Tuning a nanobody against an L7Ae-family protein

The target, an L7Ae/L30e/S12e/Gadd45 family protein from Bacillota: MPTSMQTLLGFAKKAGKLAAGESAVEAMLKRGIVNLVILAEDLPEKRKSYWLRRCDHLNVDSLTLGTKDELGRALGLSPRSILAVTDTQMAQAIKLKGKQIT

The starting binder, a 123-residue nanobody: QVQLVESGGGLVQAGGSLRLSCAASGRTEGIFLAGWFRQAPGKERESVAAILWSDGITHYADSVKGRFTISRDNSKNTVYLQMNSLKPEDTAVYYCAAADPYEVNPFDIFSYWGQGTQVTVSS

The two are predicted to dock like this:
Amino acid sequence: MPTSMQTLLGFAKKAGKLAAGESAVEAMLKRGIVNLVILAEDLPEKRKSYWLRRCDHLNVDSLTLGTKDELGRALGLSPRSILAVTDTQMAQAIKLKGKQIT
Amino acid sequence: QVQLVESGGGLVQAGGSLRLSCAASGRTEGIFLAGWFRQAPGKERESVAAILWSDGITHYADSVKGRFTISRDNSKNTVYLQMNSLKPEDTAVYYCAAADPYEVNPFDIFSYWGQGTQVTVSS
């Protein structure tokens, strides 16, 4: 994961624009304030399919980016399998950069 | 559409201070994030500090926490990096960078980069 992406993810967390973990992400999705869901690459396929269907149902964009360890490190946390970004500008920047990496 | 110009680099003895400036001009209304990166010879470019354009919330690399301060002057479209207690390992070219979510560089989230300013810390 590029240093610039790590910087943006860490910033989103510190600014209160990113939630990490399944419970926090689910709560934010229910509130309708999520602009992007990020799934770890090493999330088991059954769990990944669940979240993709959930995002599709709610019309929320998603992408796969980094391992659980990489996502955790970018946030200064233990491994995280899923993130939700609530800021429109940050979500758009992450989404565009994530497409170009893959 | 956005030009970034760094200044304030130079040669300084260990323990000393420098203040870097980054003047932004052009269409700056789309900028939501600005930061400082550095690259020493033979090393990869690394993030040093970043500041959210609207809120002023800051983030620092662990290696500079407590020594460096990023700030912004809204009236001048200028971002600063105050570098205190400088060490020889801080020697690098320092780059100012800015992000606009709709002006995405294929190789980086930060679409706009300055030319860099050299900082050399002697022992």
């Amino acid at each position: 994961m590029p240093t610039s992406m790590q910087t943006l993810l860490g910033f989103a967390k510190k600014a209160g624009k990113l939630a990490a973990g399944e419970s926090a992400v689910e709560a934010m999705l229910k509130r309708g304030i999520v602009n992007l869901v990020i799934l770890a690459e090493d999330l088991p396929e059954k769990r990944k399919s669940y979240w993709l269907r959930r995002c599709d149902h709610l019309n929320v964009d998603s992408l796969t980016l980094g391992t659980k360890d990489e996502l955790g490190r970018a946030l200064g946390l233990s491994p995280r399998s899923i993130l939700a970004v609530t800021d429109t500008q940050m979500a758009q920047a992450i989404k565009l950069k994530g497409k170009q990496i893959t | 559409q956005v030009q970034l110009v760094e200044s304030g680099g130079g040669l300084v003895q260990a323990g000393g201070s420098l203040r870097l400036s980054c003047a932004a001009s052009g269409r700056t209304e789309g900028i939501f994030l600005a930061g400082w990166f550095r690259q020493a010879p033979g090393k990869e470019r690394e993030s040093v500090a970043a500041i959210l354009w609207s809120d002023g919330i800051t983030h620092y690399a662990d290696s500079v926490k407590g020594r460096f301060t990023i700030s912004r002057d809204n009236s001048k479209n200028t971002v600063y990096l105050q570098m205190n207690s400088l060490k020889p390992e801080d020697t690098a070219v320092y780059y100012c960078a800015a992000a606009d979510p709709y002006e995405v560089n294929p190789f980086d989230i930060f679409s706009y980069w300055g030319q860099g300013t050299q900082v050399t810390v002697s022992s």

The site is mostly helical. Near the target's N terminus it takes in S4, M5, T7, L8, F11, K14 and A15, and near the C terminus Q89, M90, Q92, A93, L96, K97, Q100 and I101. Target loops add P2, K17 and D87.

Every structure and every effect on binding here is computed, not measured. Numbering runs sequentially along each chain, without an antibody scheme. From here on, residues belong to the binder unless marked as the target's. Each step modifies the best design so far, called the parent.

1. Would A99→Q/D108→E be a gain or a loss for binding? Result: a predicted loss. Both substitutions lengthen side chains in CDR3, the third binding loop. Neither the parent nor the variant can be placed reliably on the target, so contacts cannot explain the drop.

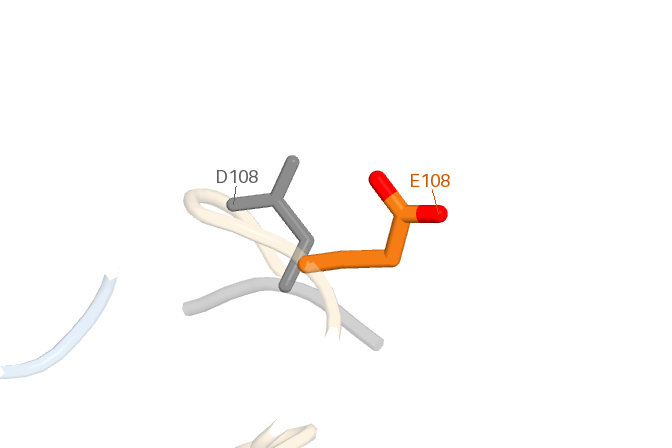
D108→E with the parent laid onto the variant's pose, old side chain gray and new orange; target residues, blue elsewhere, are too distant to draw. Each close-up shows one of several predicted models, with close polar atoms joined by dashes; some don't hold up in repeat predictions, and the text doesn't count them.

2. Suppose Y102→F is introduced. What happens to binding? Result: little predicted change. This CDR3 residue loses its hydroxyl and keeps its ring. The binding geometry remains uncertain, and the starting design stays the parent.

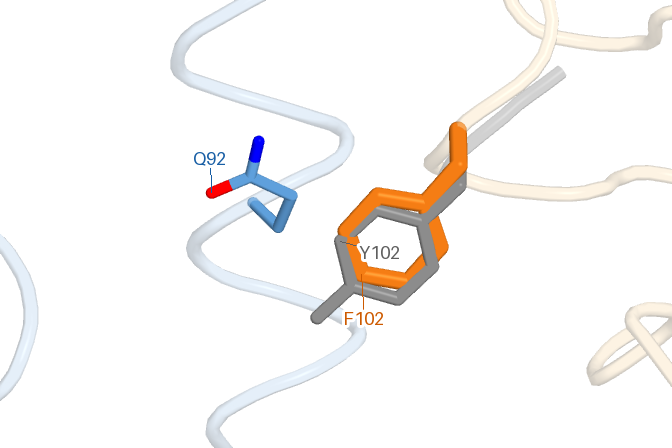
Y102→F beside target Q92.

3. Is binding impaired by F107→M? Result: no, it is predicted to be preserved. With flexible methionine at this CDR3 position, a backbone hydrogen bond to target K97 is modelled. It brings no clear advantage, so F107 stays.

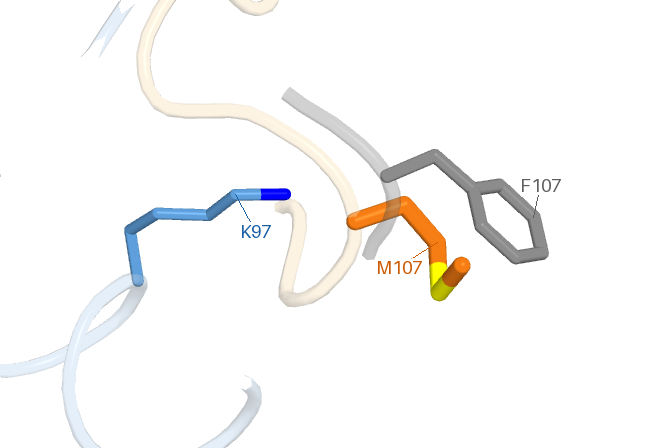
F107→M beside target K97.

4. Plainly, does L33→F/A50→D/H59→Y help or harm binding? Result: it harms predicted binding. CDR1 gains bulk at 33, while CDR2 gains a charge at 50 and a larger ring at 59. With no dependable geometry, the cause is unresolved.

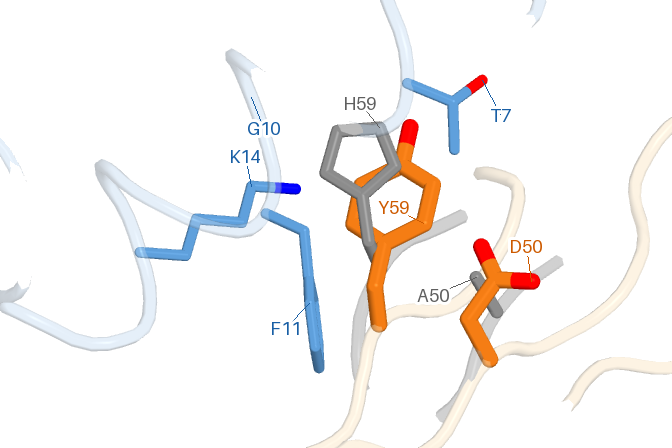
H59→Y and A50→D with target T7, G10, F11 and K14.

5. Does the A50→H/I57→R variant outperform the parent? Result: no, it is predicted to underperform. Two nonpolar CDR2 side chains become larger and more polar. Crowding is conceivable, but there are no trustworthy contacts to show it.

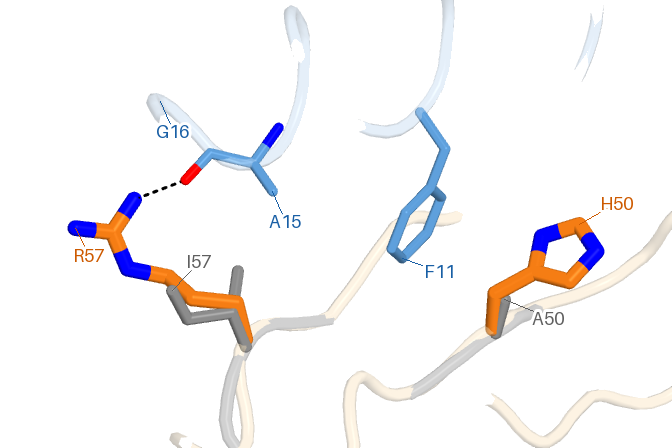
I57→R and A50→H with target F11, A15 and G16, the parent laid onto the variant's pose.

6. Claim: the L33→S variant and the parent bind about equally. True or false? Result: false; the variant is predicted to bind worse. Serine removes hydrophobic surface from CDR1. That surface may matter, though neither design settles into a clear position on the target.

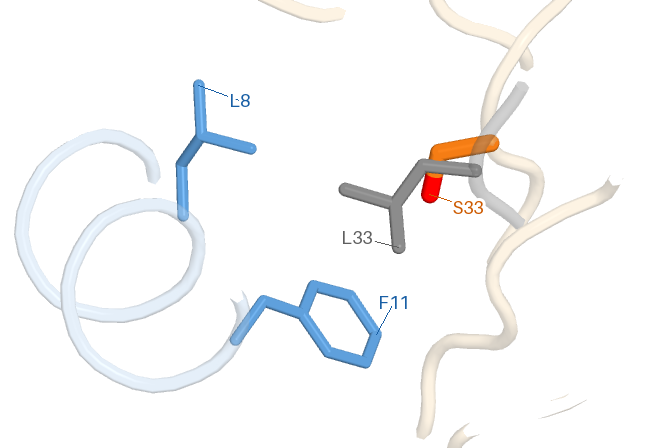
L33→S with target L8 and F11.

7. Would F32→H/L52→I/V104→M be a gain or a loss? Result: a computed loss. The substitutions make a CDR1 ring more polar, move a side-chain branch in CDR2 and lengthen a side chain in CDR3. The complex is too uncertain to say which matters.

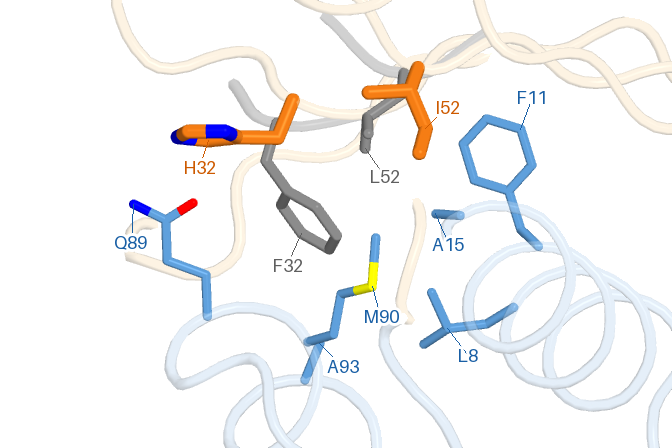
F32→H and L52→I with target L8, F11, A15, Q89, M90 and A93.

8. Suppose F107→I is introduced. What happens to binding? Result: the prediction hardly moves, and the parent stays. No reliable contacts emerge, but together with step 3 this suggests that position 107 accepts hydrophobic side chains of different shapes.

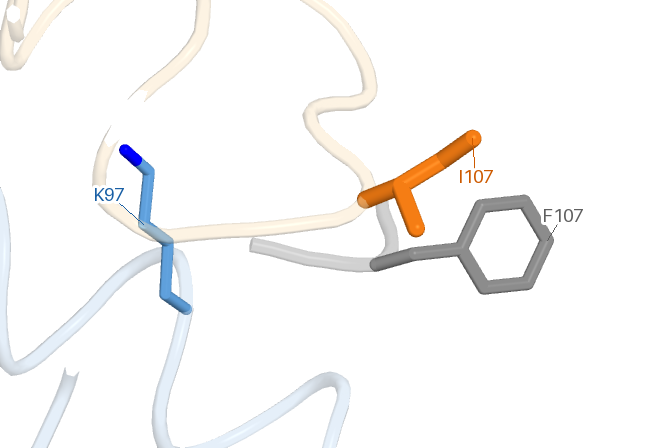
F107→I beside target K97.

9. Is binding impaired by D108→E? Result: not at all; predicted binding is enhanced, and this variant becomes the parent. Glutamate keeps the negative charge and adds one methylene. The complex is now well defined, with a backbone hydrogen bond between E108 and target K97. The extra reach may help CDR3 settle against that helix. The step 1 variant differs from this one only by A99→Q, which points to glutamine as the liability there.

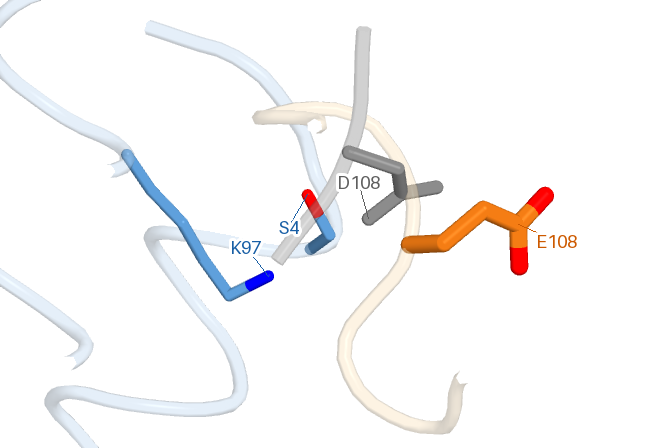
D108→E with target S4 and K97.

10. Plainly, does Y102→N/F107→D/E108→D help or harm? Result: it harms modelled binding. In the parent, Y102 rests against target Q92 and L96, F107 against target P2, and E108 has its bond to target K97. The variant swaps both rings for small polar groups, undoes step 9 and loses its defined position. Any of these substitutions could contribute.

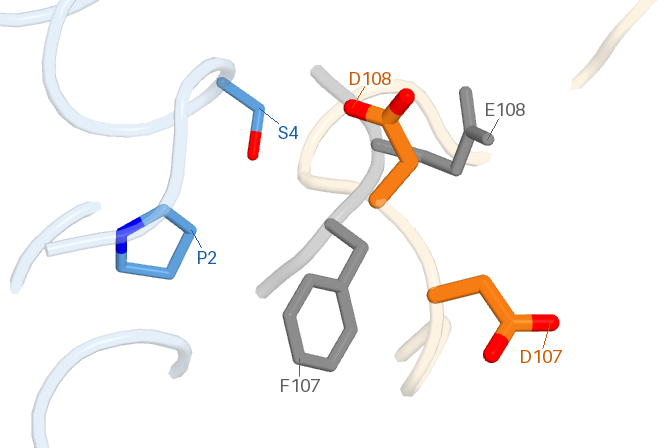
E108→D and F107→D with target P2 and S4.

11. Does the V104→Y variant outperform the parent? Result: no, it is predicted to underperform by a wide margin. V104 nestles against target L96 and Q100, whereas the tyrosine variant has no dependable placement. A spot that suits compact valine probably lacks room for a long aromatic side chain.

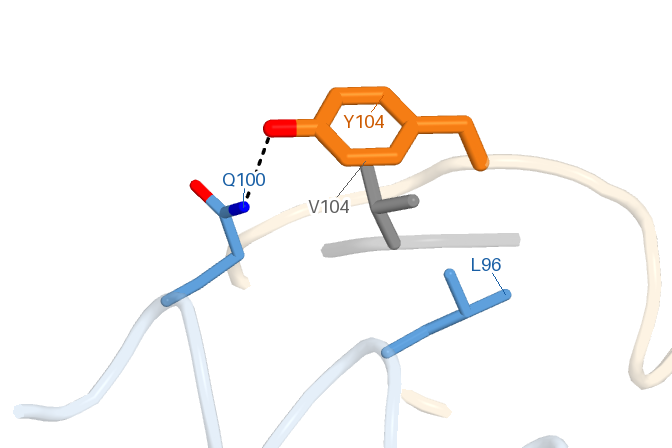
V104→Y with target L96 and Q100.

12. Claim: the D55→F/Y102→F variant and the parent bind about equally. True or false? Result: false; predicted binding is far worse, and the geometry becomes uncertain. D55 in CDR2 forms a salt bridge with target K17, which phenylalanine cannot do. Position 102 keeps the ring that meets target Q92 and L96. Since Y102→F is neutral in step 2, the lost charge is the likelier cause, although that step uses a different parent.

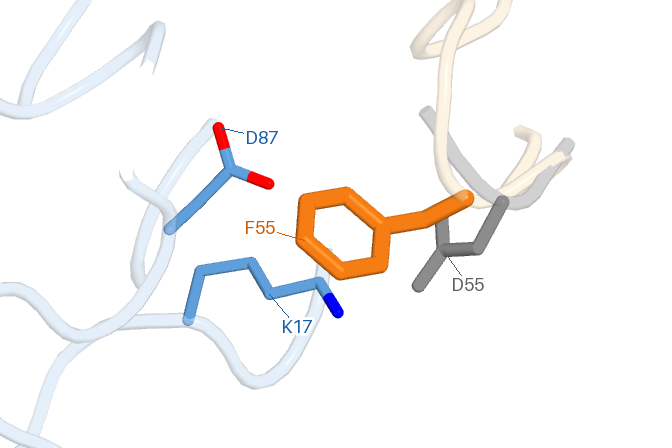
D55→F with target K17 and D87, the variant laid onto the parent's pose.

13. Would L52→I/D55→A/Y102→K be a gain or a loss? Result: a large predicted loss, with no clear binding mode left. The variant reshapes L52, which touches target F11, K17 and M90, and removes the acid paired with target K17. It also puts a positive charge where a ring lay against target Q92 and L96. Each is a plausible cost, and this step cannot separate them.

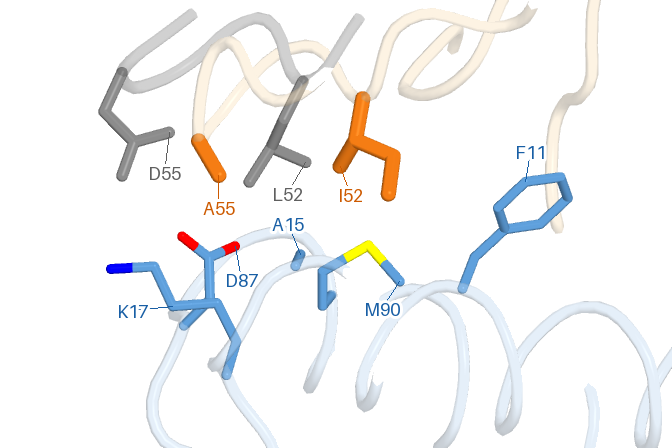
L52→I and D55→A with target F11, A15, K17, D87 and M90.

14. Suppose L52→F is introduced. What happens to binding? Result: it is expected to weaken sharply. Leucine fits among target F11, K17 and M90, but with phenylalanine the binder no longer docks convincingly. Both are hydrophobic, so shape seems to matter here. The losses of both variants containing L52→I agree with that reading without proving it.

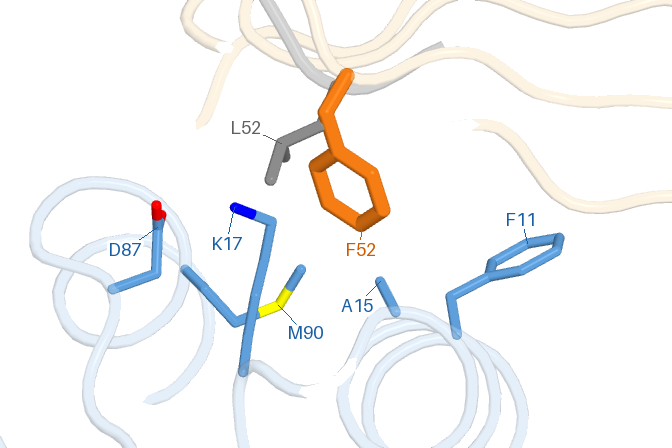
L52→F with target F11, A15, K17, D87 and M90.

15. Is binding impaired by E103→M/E108→Y? Result: yes, severely, in the prediction. Both CDR3 glutamates have backbone hydrogen bonds to target K97, and the variant has no reliable contacts. Such bonds need not depend on the binder's side chains, but the acids may support the loop's shape or complement the lysine's positive charge.

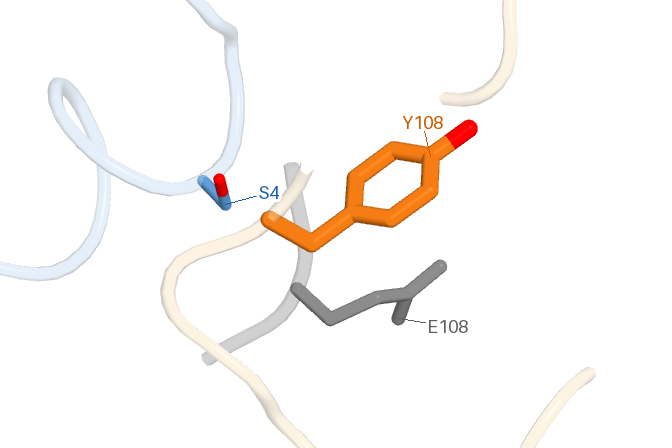
E108→Y beside target S4.

16. Plainly, does I57→T/F110→Y help or harm? Result: it helps predicted binding, and both substitutions are carried forward. In CDR2, I57 touches target A15, while the smaller T57 meets target K14 as well. Backbone hydrogen bonds also appear from G30 to target Q89 and from T58 to target K14, suggesting a subtle reseating. Position 110 in CDR3 has no lasting target contact with either ring, but it could act indirectly, so the credit cannot be assigned.

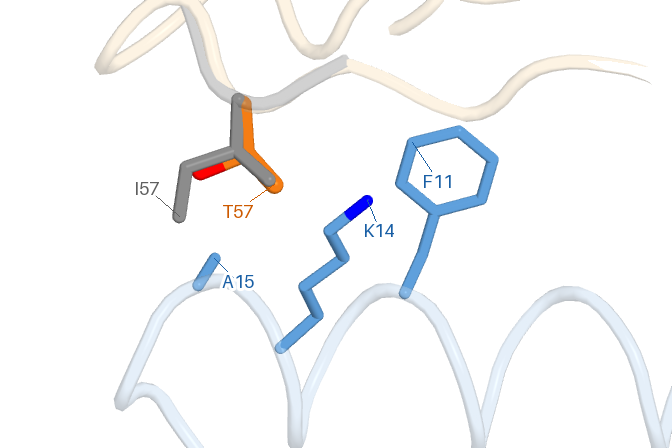
I57→T with target F11, K14 and A15, the parent laid onto the variant's pose.

17. Does the F107→D variant outperform the parent? Result: no, its computed binding is far worse. F107 lies against target P2, a typical pairing of an aromatic ring with proline, and aspartate leaves the complex poorly defined. Methionine and isoleucine are tolerated in the starting design, so the need is probably for nonpolar bulk, aromatic or otherwise.

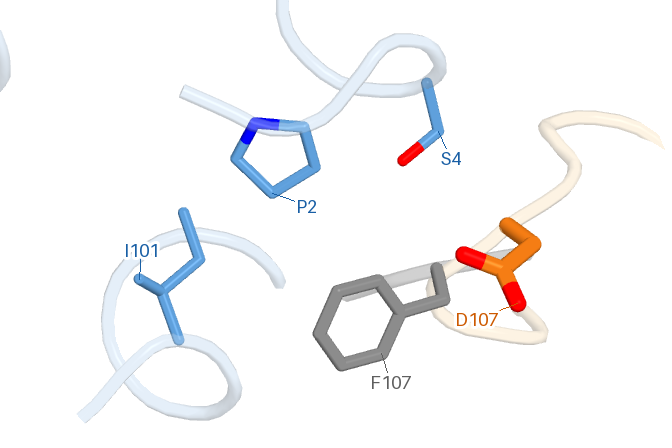
F107→D with target P2, S4 and I101.

18. Claim: the T57→P/T58→N/E103→D variant and the parent bind about equally. True or false? Result: false; the variant is predicted to bind far better and becomes the parent. P57 keeps the contacts with target K14 and A15, and D103 keeps the backbone hydrogen bond to target K97. N58 gives up the bond T58 made to target K14 and has no persistent partner on the target. Meanwhile P101 gains a backbone-to-backbone hydrogen bond with target A93. Proline may stiffen CDR2, and the shorter acid may let CDR3 sit closer, but no substitution is tested alone.

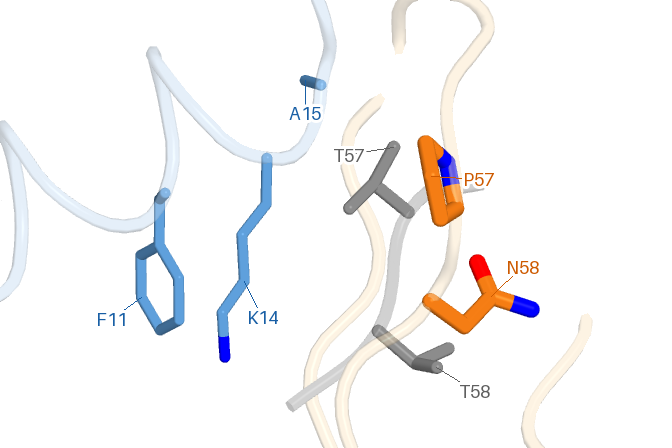
T57→P and T58→N with target F11, K14 and A15.

19. Would A99→Q/F107→D/S111→D be a gain or a loss? Result: a large predicted loss, and the binder's placement becomes unclear. Of these CDR3 residues, only F107 consistently touches the target in the parent, at target P2. Step 17 suggests that replacing it could be enough to explain the drop, though Q99 is also suspect and the effect of D111 is unknown.

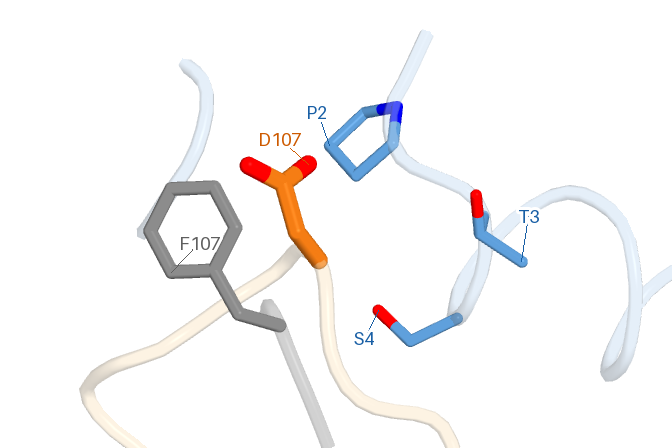
F107→D with target P2, T3 and S4.

The best design overall comes from step 18: QVQLVESGGGLVQAGGSLRLSCAASGRTEGIFLAGWFRQAPGKERESVAAILWSDGPNHYADSVKGRFTISRDNSKNTVYLQMNSLKPEDTAVYYCAAADPYDVNPFEIYSYWGQGTQVTVSS

It differs from the start by I57→P/T58→N/E103→D/D108→E/F110→Y. Its predicted binding is far better than the starting design's, and its interface is modelled with confidence.

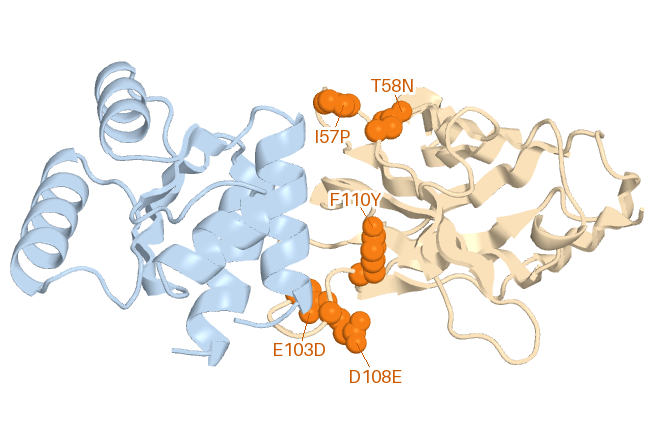
The whole final complex, target pale blue and binder pale orange, with side chains that differ from the start as orange spheres.

So what does this target want from a binder? Around target F11 and M90, the predictions favor closely fitted, mostly nonpolar side chains. L33, A50 and H59 gather around target F11, L52 meets target M90, and F32 spans target L8, Q89, M90 and A93. Beside them, compact residues at 57, threonine and then proline, cover target K14 and A15 in the improved designs.

Along the target's C-terminal helix, the predictions favor a CDR3 that combines packing with backbone hydrogen bonds. P101 bonds to target A93, and D103, N105 and E108 bond to target K97. The best design has acids at both 103 and 108, and glutamate at 108 is the only gain traced to a single substitution. A ring at 102 covers target Q92 and L96, and small V104 meets target Q100. P106 links the two ends of the target, lying against its K97, Q100 and I101 while bonding to its S4. Hydrophobic F107 covers target P2, and I109 rests on target S4 and T7.

The predictions argue against aromatic bulk at 52 or 104, serine at 33, glutamine at 99 and aspartate at 107. More tentatively, they favor keeping 50 small and 55 acidic. Those positions change only alongside others, and the D55 salt bridge to target K17 is not among the final design's modelled contacts.